# Reshaping a minibinder against a hemerythrin domain

The surface this binder covers is mostly helical, with a short glycine-containing loop at one side. It mixes methionines, valines and a proline with polar and charged residues. It belongs to a hemerythrin domain-containing protein from Pseudomonadota, and the 91-residue minibinder meets it with its third and fourth helices.

Target sequence: MAKRGIGEFLGADHRRCDELFIELENAVQANDSARAQTLFSRFTVGMEHHFAMEEEVFFPAFEQATGMTQGPTMVMRVEHRQMRGLIGQAAQAMAQGKLEGVGRACATLMILMRQHNIKEEQMLYPMADQHLGGTVDGLVRSMQKHAAANMVRS

Starting binder: MIEELREHLEKIVELLEEIVDAEDKEKMKEQYEEAERNPSSPAYQDLFFYFFFLIIKVKKKKKATPEQIKKLKKAFNKFHRAYIKEIEEEE

Structure prediction before any mutation:
Amino acid sequence: MAKRGIGEFLGADHRRCDELFIELENAVQANDSARAQTLFSRFTVGMEHHFAMEEEVFFPAFEQATGMTQGPTMVMRVEHRQMRGLIGQAAQAMAQGKLEGVGRACATLMILMRQHNIKEEQMLYPMADQHLGGTVDGLVRSMQKHAAANMVRS
Amino acid sequence: MIEELREHLEKIVELLEEIVDAEDKEKMKEQYEEAERNPSSPAYQDLFFYFFFLIIKVKKKKKATPEQIKKLKKAFNKFHRAYIKEIEEEE
Repeated sequence: MAKRGIGEFLGADHRRCDELFIELENAVQANDSARAQTLFSRFTVGMEHHFAMEEEVFFPAFEQATGMTQGPTMVMRVEHRQMRGLIGQAAQAMAQGKLEGVGRACATLMILMRQHNIKEEQMLYPMADQHLGGTVDGLVRSMQKHAAANMVRS
Repeated sequence: MIEELREHLEKIVELLEEIVDAEDKEKMKEQYEEAERNPSSPAYQDLFFYFFFLIIKVKKKKKATPEQIKKLKKAFNKFHRAYIKEIEEEE
């Protein structure tokens, strides 16, 4: 079985989250409130699952291995906080039935997500794959176990 | 403000130039000059990530003293705080 690195594993999860986001945007643009509500729930769960794998497994391991907490992962954690804020704004608008407000929050979120994911996929993840060496397989397995636990609880 | 980001990158360059070997020093200057030809927040963030790669390398080779690492950590933190301010001001 081919072993996946950090970049392949987490990059694939970015694609999963991107697909959920696109479906959500389409439902919002179509003014399909029931579908938007369902897709927003799936998107939120998918995003929190992705954040948890990074914040609870990958980022701590990277910070420990490098001995540095004021580097790229600190920037990524801040951007996760920003994205959670925008998701919260979308959630408030969704709860109020204000699909236009959901669309506005999603438009801002799309820009932040794209810029965030590019930095991770082009710089942080390759750096991790290069410098974490033999621990990469264990980290991917730990994130996979974390993912399975999240799926059961959701 | 991208100018504040630039100031903190200059400090990181000054500190790393005292530590990195001649090959890395030359590459670092080339990367810094490329970012200065088309300055932008994304370009400076790419440079920040590259400089972080260099600090990992010098730590692994034990080329930096604890004092030098402390100064680098402080400079990286200042860049990070400037980046947070930029994000918060662009709402």

All structures and binding effects here are computed, not measured, and may be mistaken. Each variant is built on the incumbent, the best design so far, and compared with it. Substitutions are always in the binder.

1. Q: Binder Ile55 rests against target Met68, and Asn77 against target Gln70. Do Ile55 to Met and Asn77 to Leu strengthen, weaken or preserve binding? A: They weaken it, by this estimate. Leu77 still meets Gln70, but Met55 only grazes Met68. Looser packing or a greasy leucine beside a polar amide could be responsible.

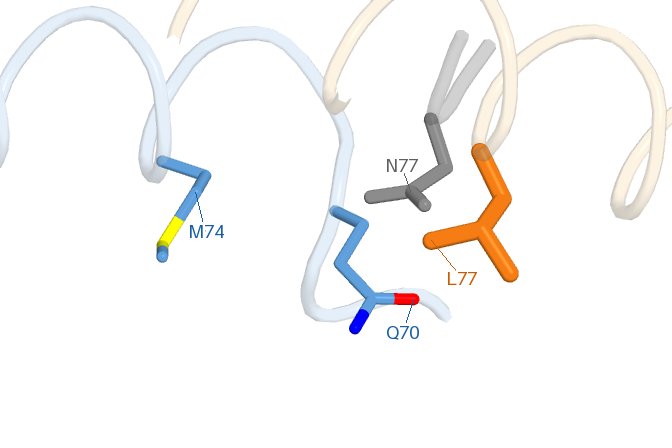
Asn77 to Leu near target Gln70 and Met74, with the old side chain gray, the new one orange and target residues blue. In every panel, a dashed line is a polar contact in that particular model; the discussion ignores those that don't recur across predictions.

2. Q: Phe76 lies against target Gln70. What happens to binding in the Phe76 to Gln variant? A: It likely falls sharply, and no reliable bound arrangement emerges. The broad ring probably covers the target's loop in a way a flexible amide cannot.

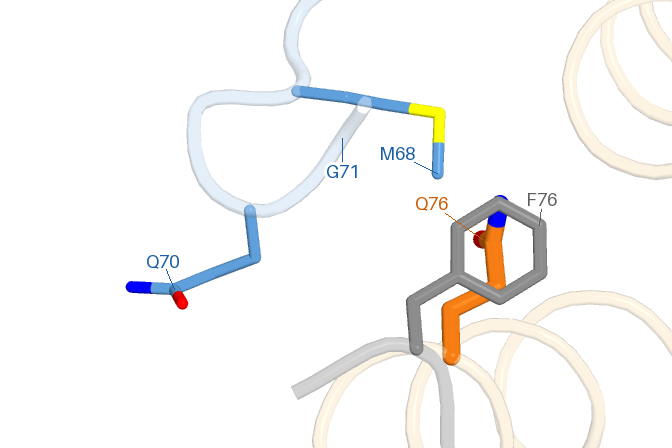
Phe76 to Gln near target Met68, Gln70 and Gly71.

3. Q: Phe49 sits among target Pro72, Met76, Lys119 and Met123, while Ile56 touches target Thr66, Met127 and His131. Do Phe49 to Met and Ile56 to Ser undermine what the incumbent does well? A: Yes, severely, in the prediction. The binder's placement becomes uncertain, perhaps because two hydrophobic contacts lose their shape at once.

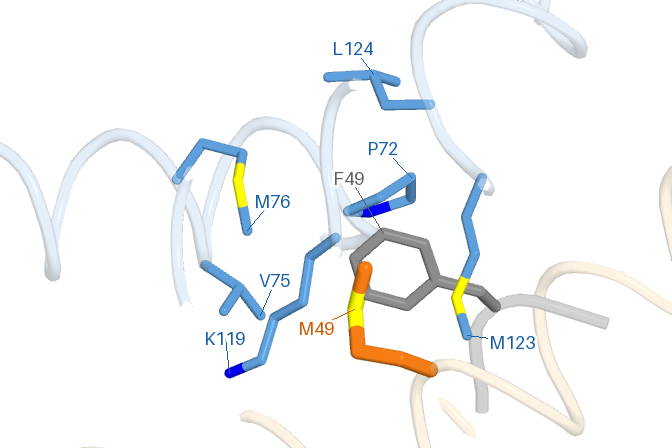
Phe49 to Met near target Pro72, Met76, Lys119 and Met123.

4. Q: Near Ile56's patch, binder Lys73 touches target Met68 and hydrogen-bonds to the backbone of target Gly67. What is the best estimate for Ile56 to Arg with Lys73 to Glu? A: Weaker predicted binding. Arg56 keeps only Met127, and Glu73 has no steady partner. The binder shifts, bringing its Asp46 near the like-charged target Glu79. Glutamate cannot donate lysine's hydrogen bond, which may contribute.

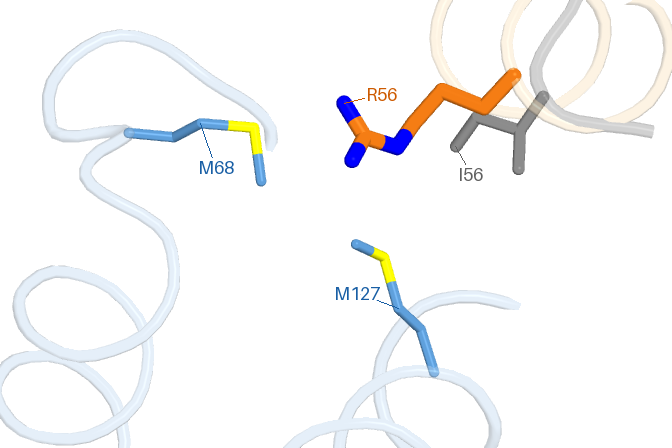
Ile56 to Arg near target Met68 and Met127, with the old binder laid onto the new pose.

5. Q: Phe52 nestles among target Phe62, Thr66, Met68, Gly71, Pro72 and Met127, sharing Pro72 with binder Phe49. What happens with Phe49 to Ser and Phe52 to Met? A: Binding likely drops steeply, with no dependable docking. Removing both rings probably hollows out the interface, though their shares cannot be separated.

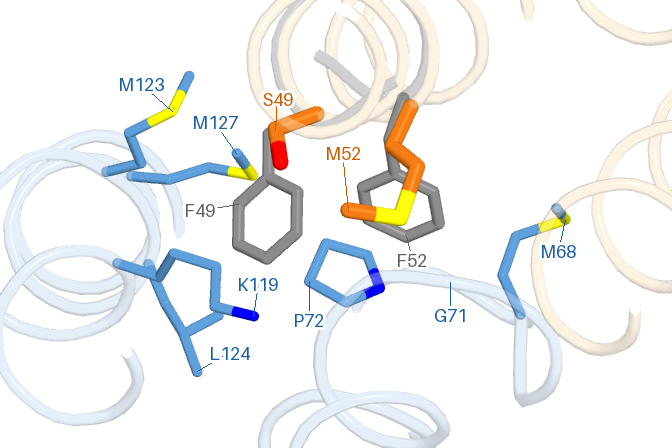
Phe49 to Ser and Phe52 to Met, laid onto the earlier pose, near target Met68, Pro72, Met123 and Met127.

6. Q: Gln45 hydrogen-bonds to target Lys119. Does Gln45 to Ser undermine the incumbent? A: Yes, predicted binding suffers greatly, and the model cannot settle on a complex. Serine is polar too, but may be too short to reach a partner.

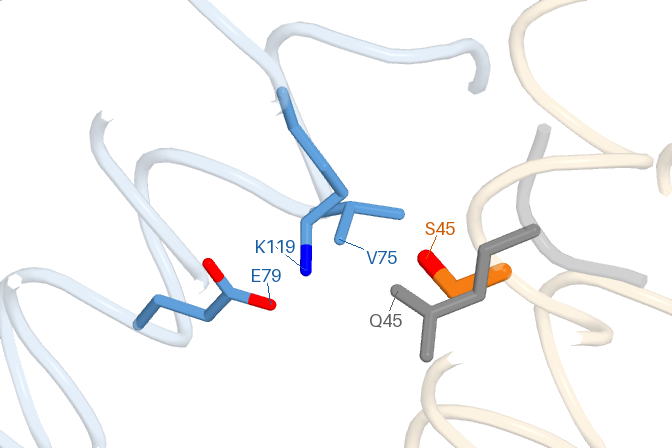
Gln45 to Ser near target Val75, Glu79 and Lys119.

7. Q: Phe49 and Ile56 both touch target methionines, Met123 and Met127 respectively. Do Phe49 to Tyr and Ile56 to Tyr strengthen, weaken or preserve binding? A: They weaken it greatly, by this estimate, leaving the placement unresolved. A buried hydroxyl at 49 or extra bulk at 56 could each explain it.

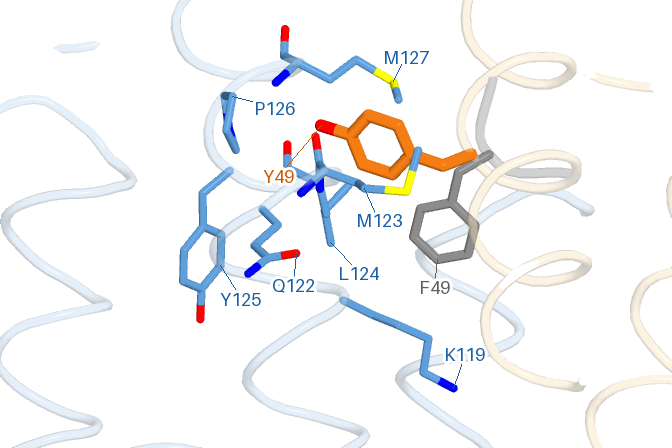
Phe49 to Tyr, laid onto the earlier pose, near target Lys119, Met123, Leu124 and Met127.

8. Q: Phe52 occupies the hollow around target Phe62, Met68 and Met127. What happens in the Phe52 to Trp variant? A: Binding likely goes far down, and no trustworthy complex forms. Tryptophan is also aromatic, so the hollow seems selective for size and shape.

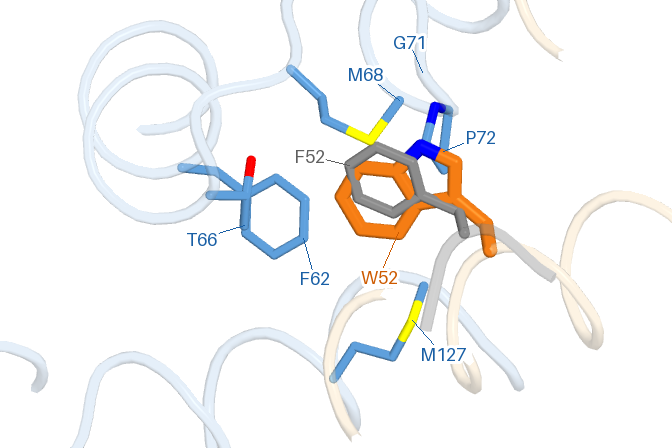
Phe52 to Trp near target Phe62, Met68, Pro72 and Met127.

9. Q: Phe53 contacts target Met127 and His131, while Tyr83 touches target Val75 and hydrogen-bonds to target Glu79. Do Phe53 to Met and Tyr83 to Val undermine the incumbent? A: Yes, the model expects weaker binding. Met53 retains only Met127, and Val83 merely brushes Val75. Both replacements appear to cover less of the target.

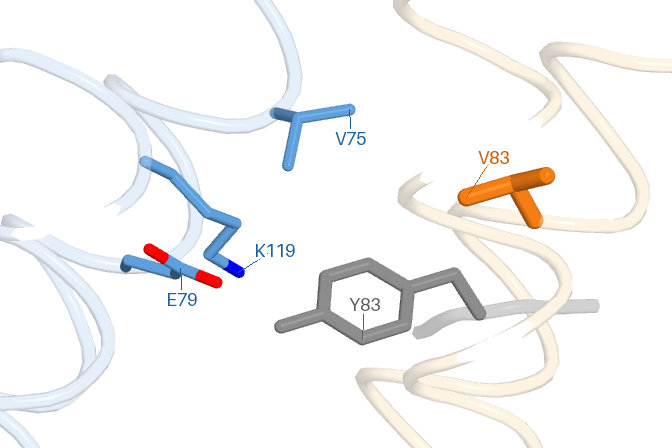
Tyr83 to Val near target Val75, Glu79 and Lys119.

10. Q: Tyr83 spans target Val75 and Glu79. What is the best estimate for Tyr83 to Leu alone? A: Binding weakens, by this estimate. Leu83 finds no lasting contact, and binder Ile87 loses target Gln82. Like valine, leucine seems to lack tyrosine's reach.

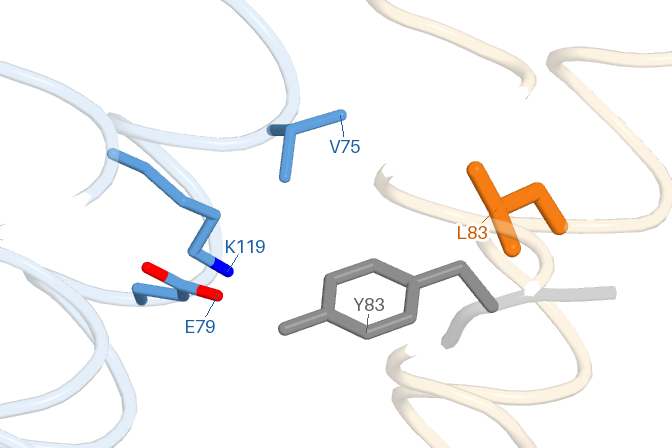
Tyr83 to Leu near target Val75, Glu79 and Lys119.

11. Q: Lys59 only skims target Thr66, Gly67 and Met68. What happens in the Lys59 to Val variant? A: Binding likely plunges, with no convincing placement. Such light contacts do not explain so large an effect.

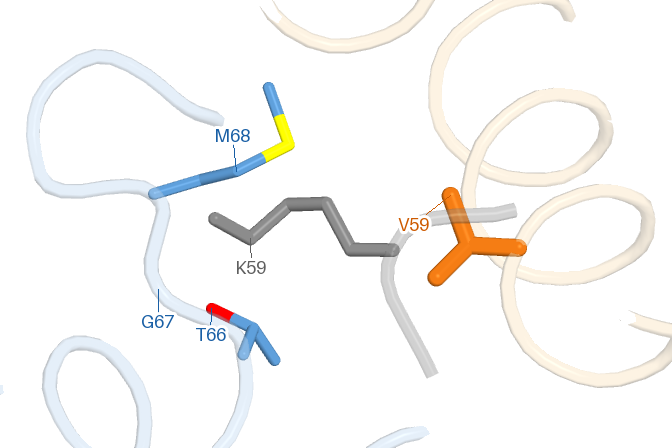
Lys59 to Val near target Thr66, Gly67 and Met68.

12. Q: Phe49 lies between target Pro72, Met76, Lys119 and Met123. Does Phe49 to His, by itself, undermine the incumbent? A: Yes, heavily, according to the model, which cannot place the binder reliably. Together with the paired methionine, serine and tyrosine variants, this suggests the site prefers a fully nonpolar ring.

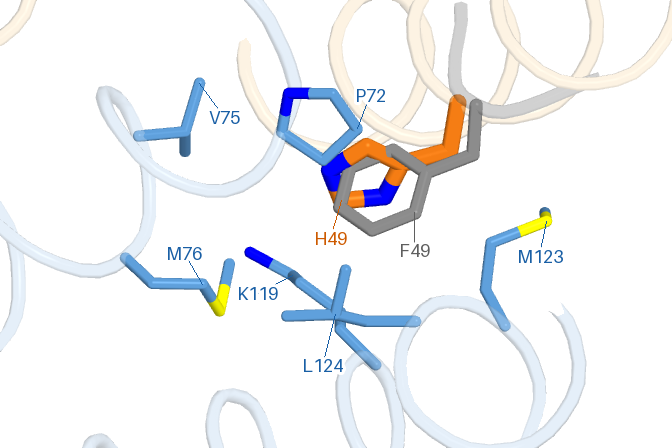
Phe49 to His near target Pro72, Met76, Lys119 and Met123.

13. Q: Phe53 covers target Met127 and His131, and Asn77 meets target Gln70. Do Phe53 to Val and Asn77 to Gln strengthen, weaken or preserve binding? A: They weaken it sharply, by this estimate, and the docking becomes doubtful. Losing the ring may matter, but neither position is tested alone.

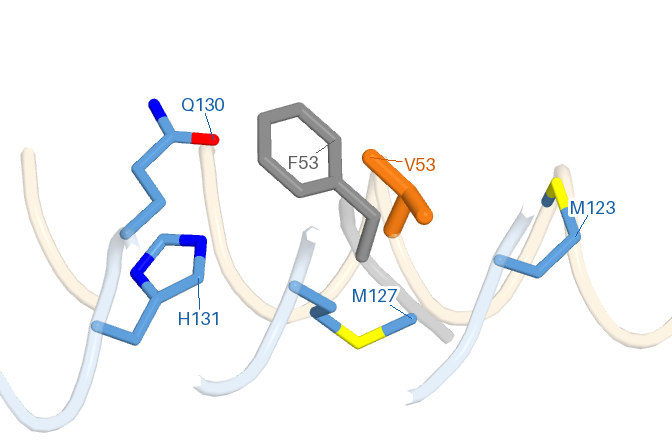
Phe53 to Val near target Met123, Met127, Gln130 and His131.

14. Q: Ile87 leans on target Gln82. What happens in the Ile87 to Val variant? A: Binding likely stays about put. Val87 keeps the contact, so the extra carbon seems dispensable. The starting design remains the incumbent.

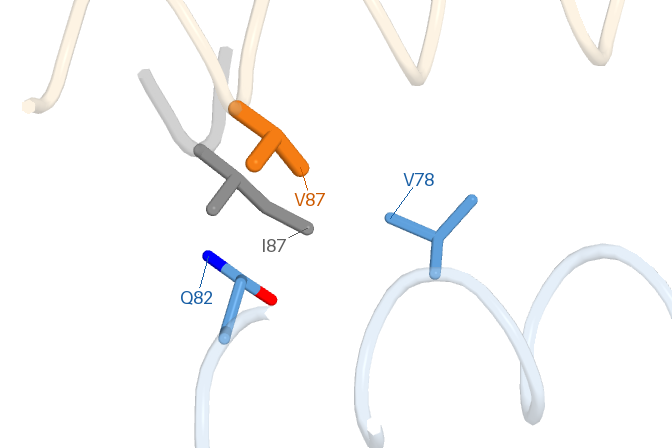
Ile87 to Val near target Val78 and Gln82.

15. Q: Glu90 and Glu91, at the binder's tail, have no steady target contacts. Do Glu90 to Ala and Glu91 to Gln undermine the incumbent? A: No, they build on it, with better predicted binding, and both carry forward. Ala90 stays clear of the target, and Gln91 just brushes target Gln82. Shedding two negative charges may help, but the contacts explain little.

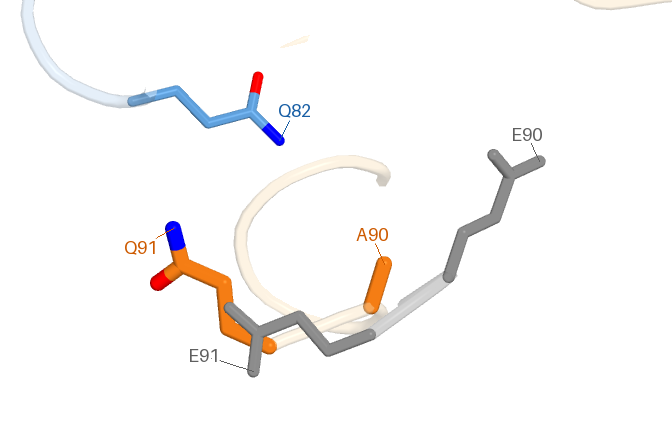
Glu90 to Ala and Glu91 to Gln, shown with target Gln82.

16. Q: In the new incumbent, His80 touches target Met74, and Ile84 touches target Val78. What is the best estimate for His80 to Thr with Ile84 to Val? A: Binding strengthens, by this estimate, and both are kept. Thr80 retains Met74, adds target Gln70 and hydrogen-bonds to its backbone. Val84 holds Val78, while binder Phe48 gains target Pro72. The smaller pair may let the helix settle closer, though neither earns the credit alone.

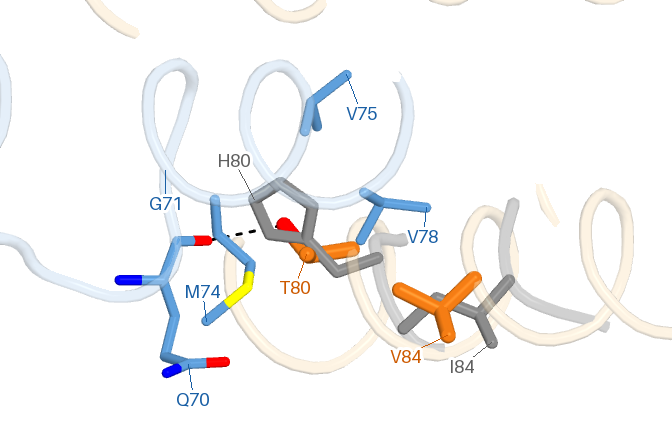
His80 to Thr and Ile84 to Val near target Gln70, Met74 and Val78.

17. Q: Phe48 now rests on target Gly71 and Pro72. What happens in the Phe48 to Leu variant? A: Binding likely goes far up, and the substitution is kept. Leu48 holds both contacts and adds target Val75. Binder Gln45 moves its hydrogen bond from target Lys119 to Glu79, freeing room for a possible explanation in the polar rim: binder Asp46 now forms a salt bridge with Lys119. Binder Tyr83 loses its bond to Glu79, and Thr80 loses target Met74. Compact leucine probably fits this spot better than a flat ring.

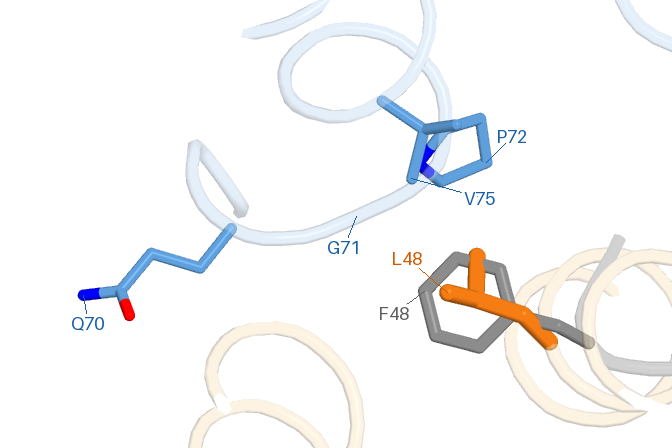
Phe48 to Leu near target Gln70, Gly71, Pro72 and Val75.

That variant is the best overall, with a confidently modelled interface and far better predicted binding than the start. It carries Phe48 to Leu, His80 to Thr, Ile84 to Val, Glu90 to Ala and Glu91 to Gln.

Final binder: MIEELREHLEKIVELLEEIVDAEDKEKMKEQYEEAERNPSSPAYQDLLFYFFFLIIKVKKKKKATPEQIKKLKKAFNKFTRAYVKEIEEAQ

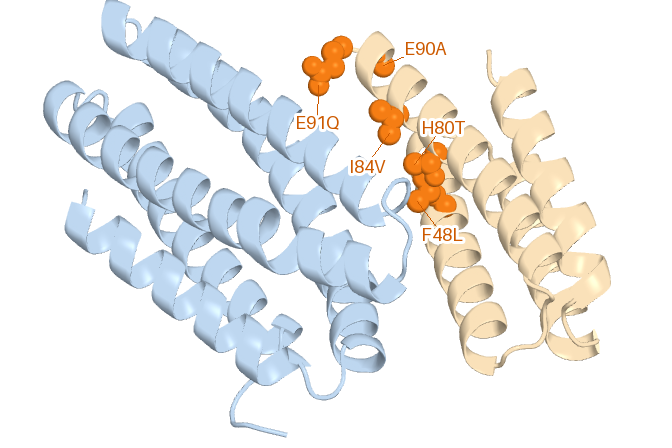
The final complex, with the target pale blue, the binder pale orange and side chains that differ from the start as orange spheres.

So what does this target want? The predictions favor a hydrophobic core on the binder's third helix: phenylalanines at 49 and 52 in the methionine-rich hollows, and leucine at 48 over target Gly71, Pro72 and Val75. Binder Phe53 and Ile56 extend that core, though they are only ever changed in pairs with other positions.

Around the core, the predictions favor polar residues with reach. Binder Gln45 and Asp46 meet target Glu79 and Lys119, while binder Lys59 and Lys73 hydrogen-bond to the target backbone at Thr66 and Gly67. On the fourth helix, they favor rings at 76 and 83, the small pair Thr80 and Val84, isoleucine or valine at 87, and a less acidic tail. Tyr83 probably matters more for its reach than for its hydrogen bond, which the final design does without.

The changes to avoid, by these predictions, are a polar ring at binder position 49, a larger ring at 52, shorter side chains at 45 or 59, and loss of the ring at 76 or 83.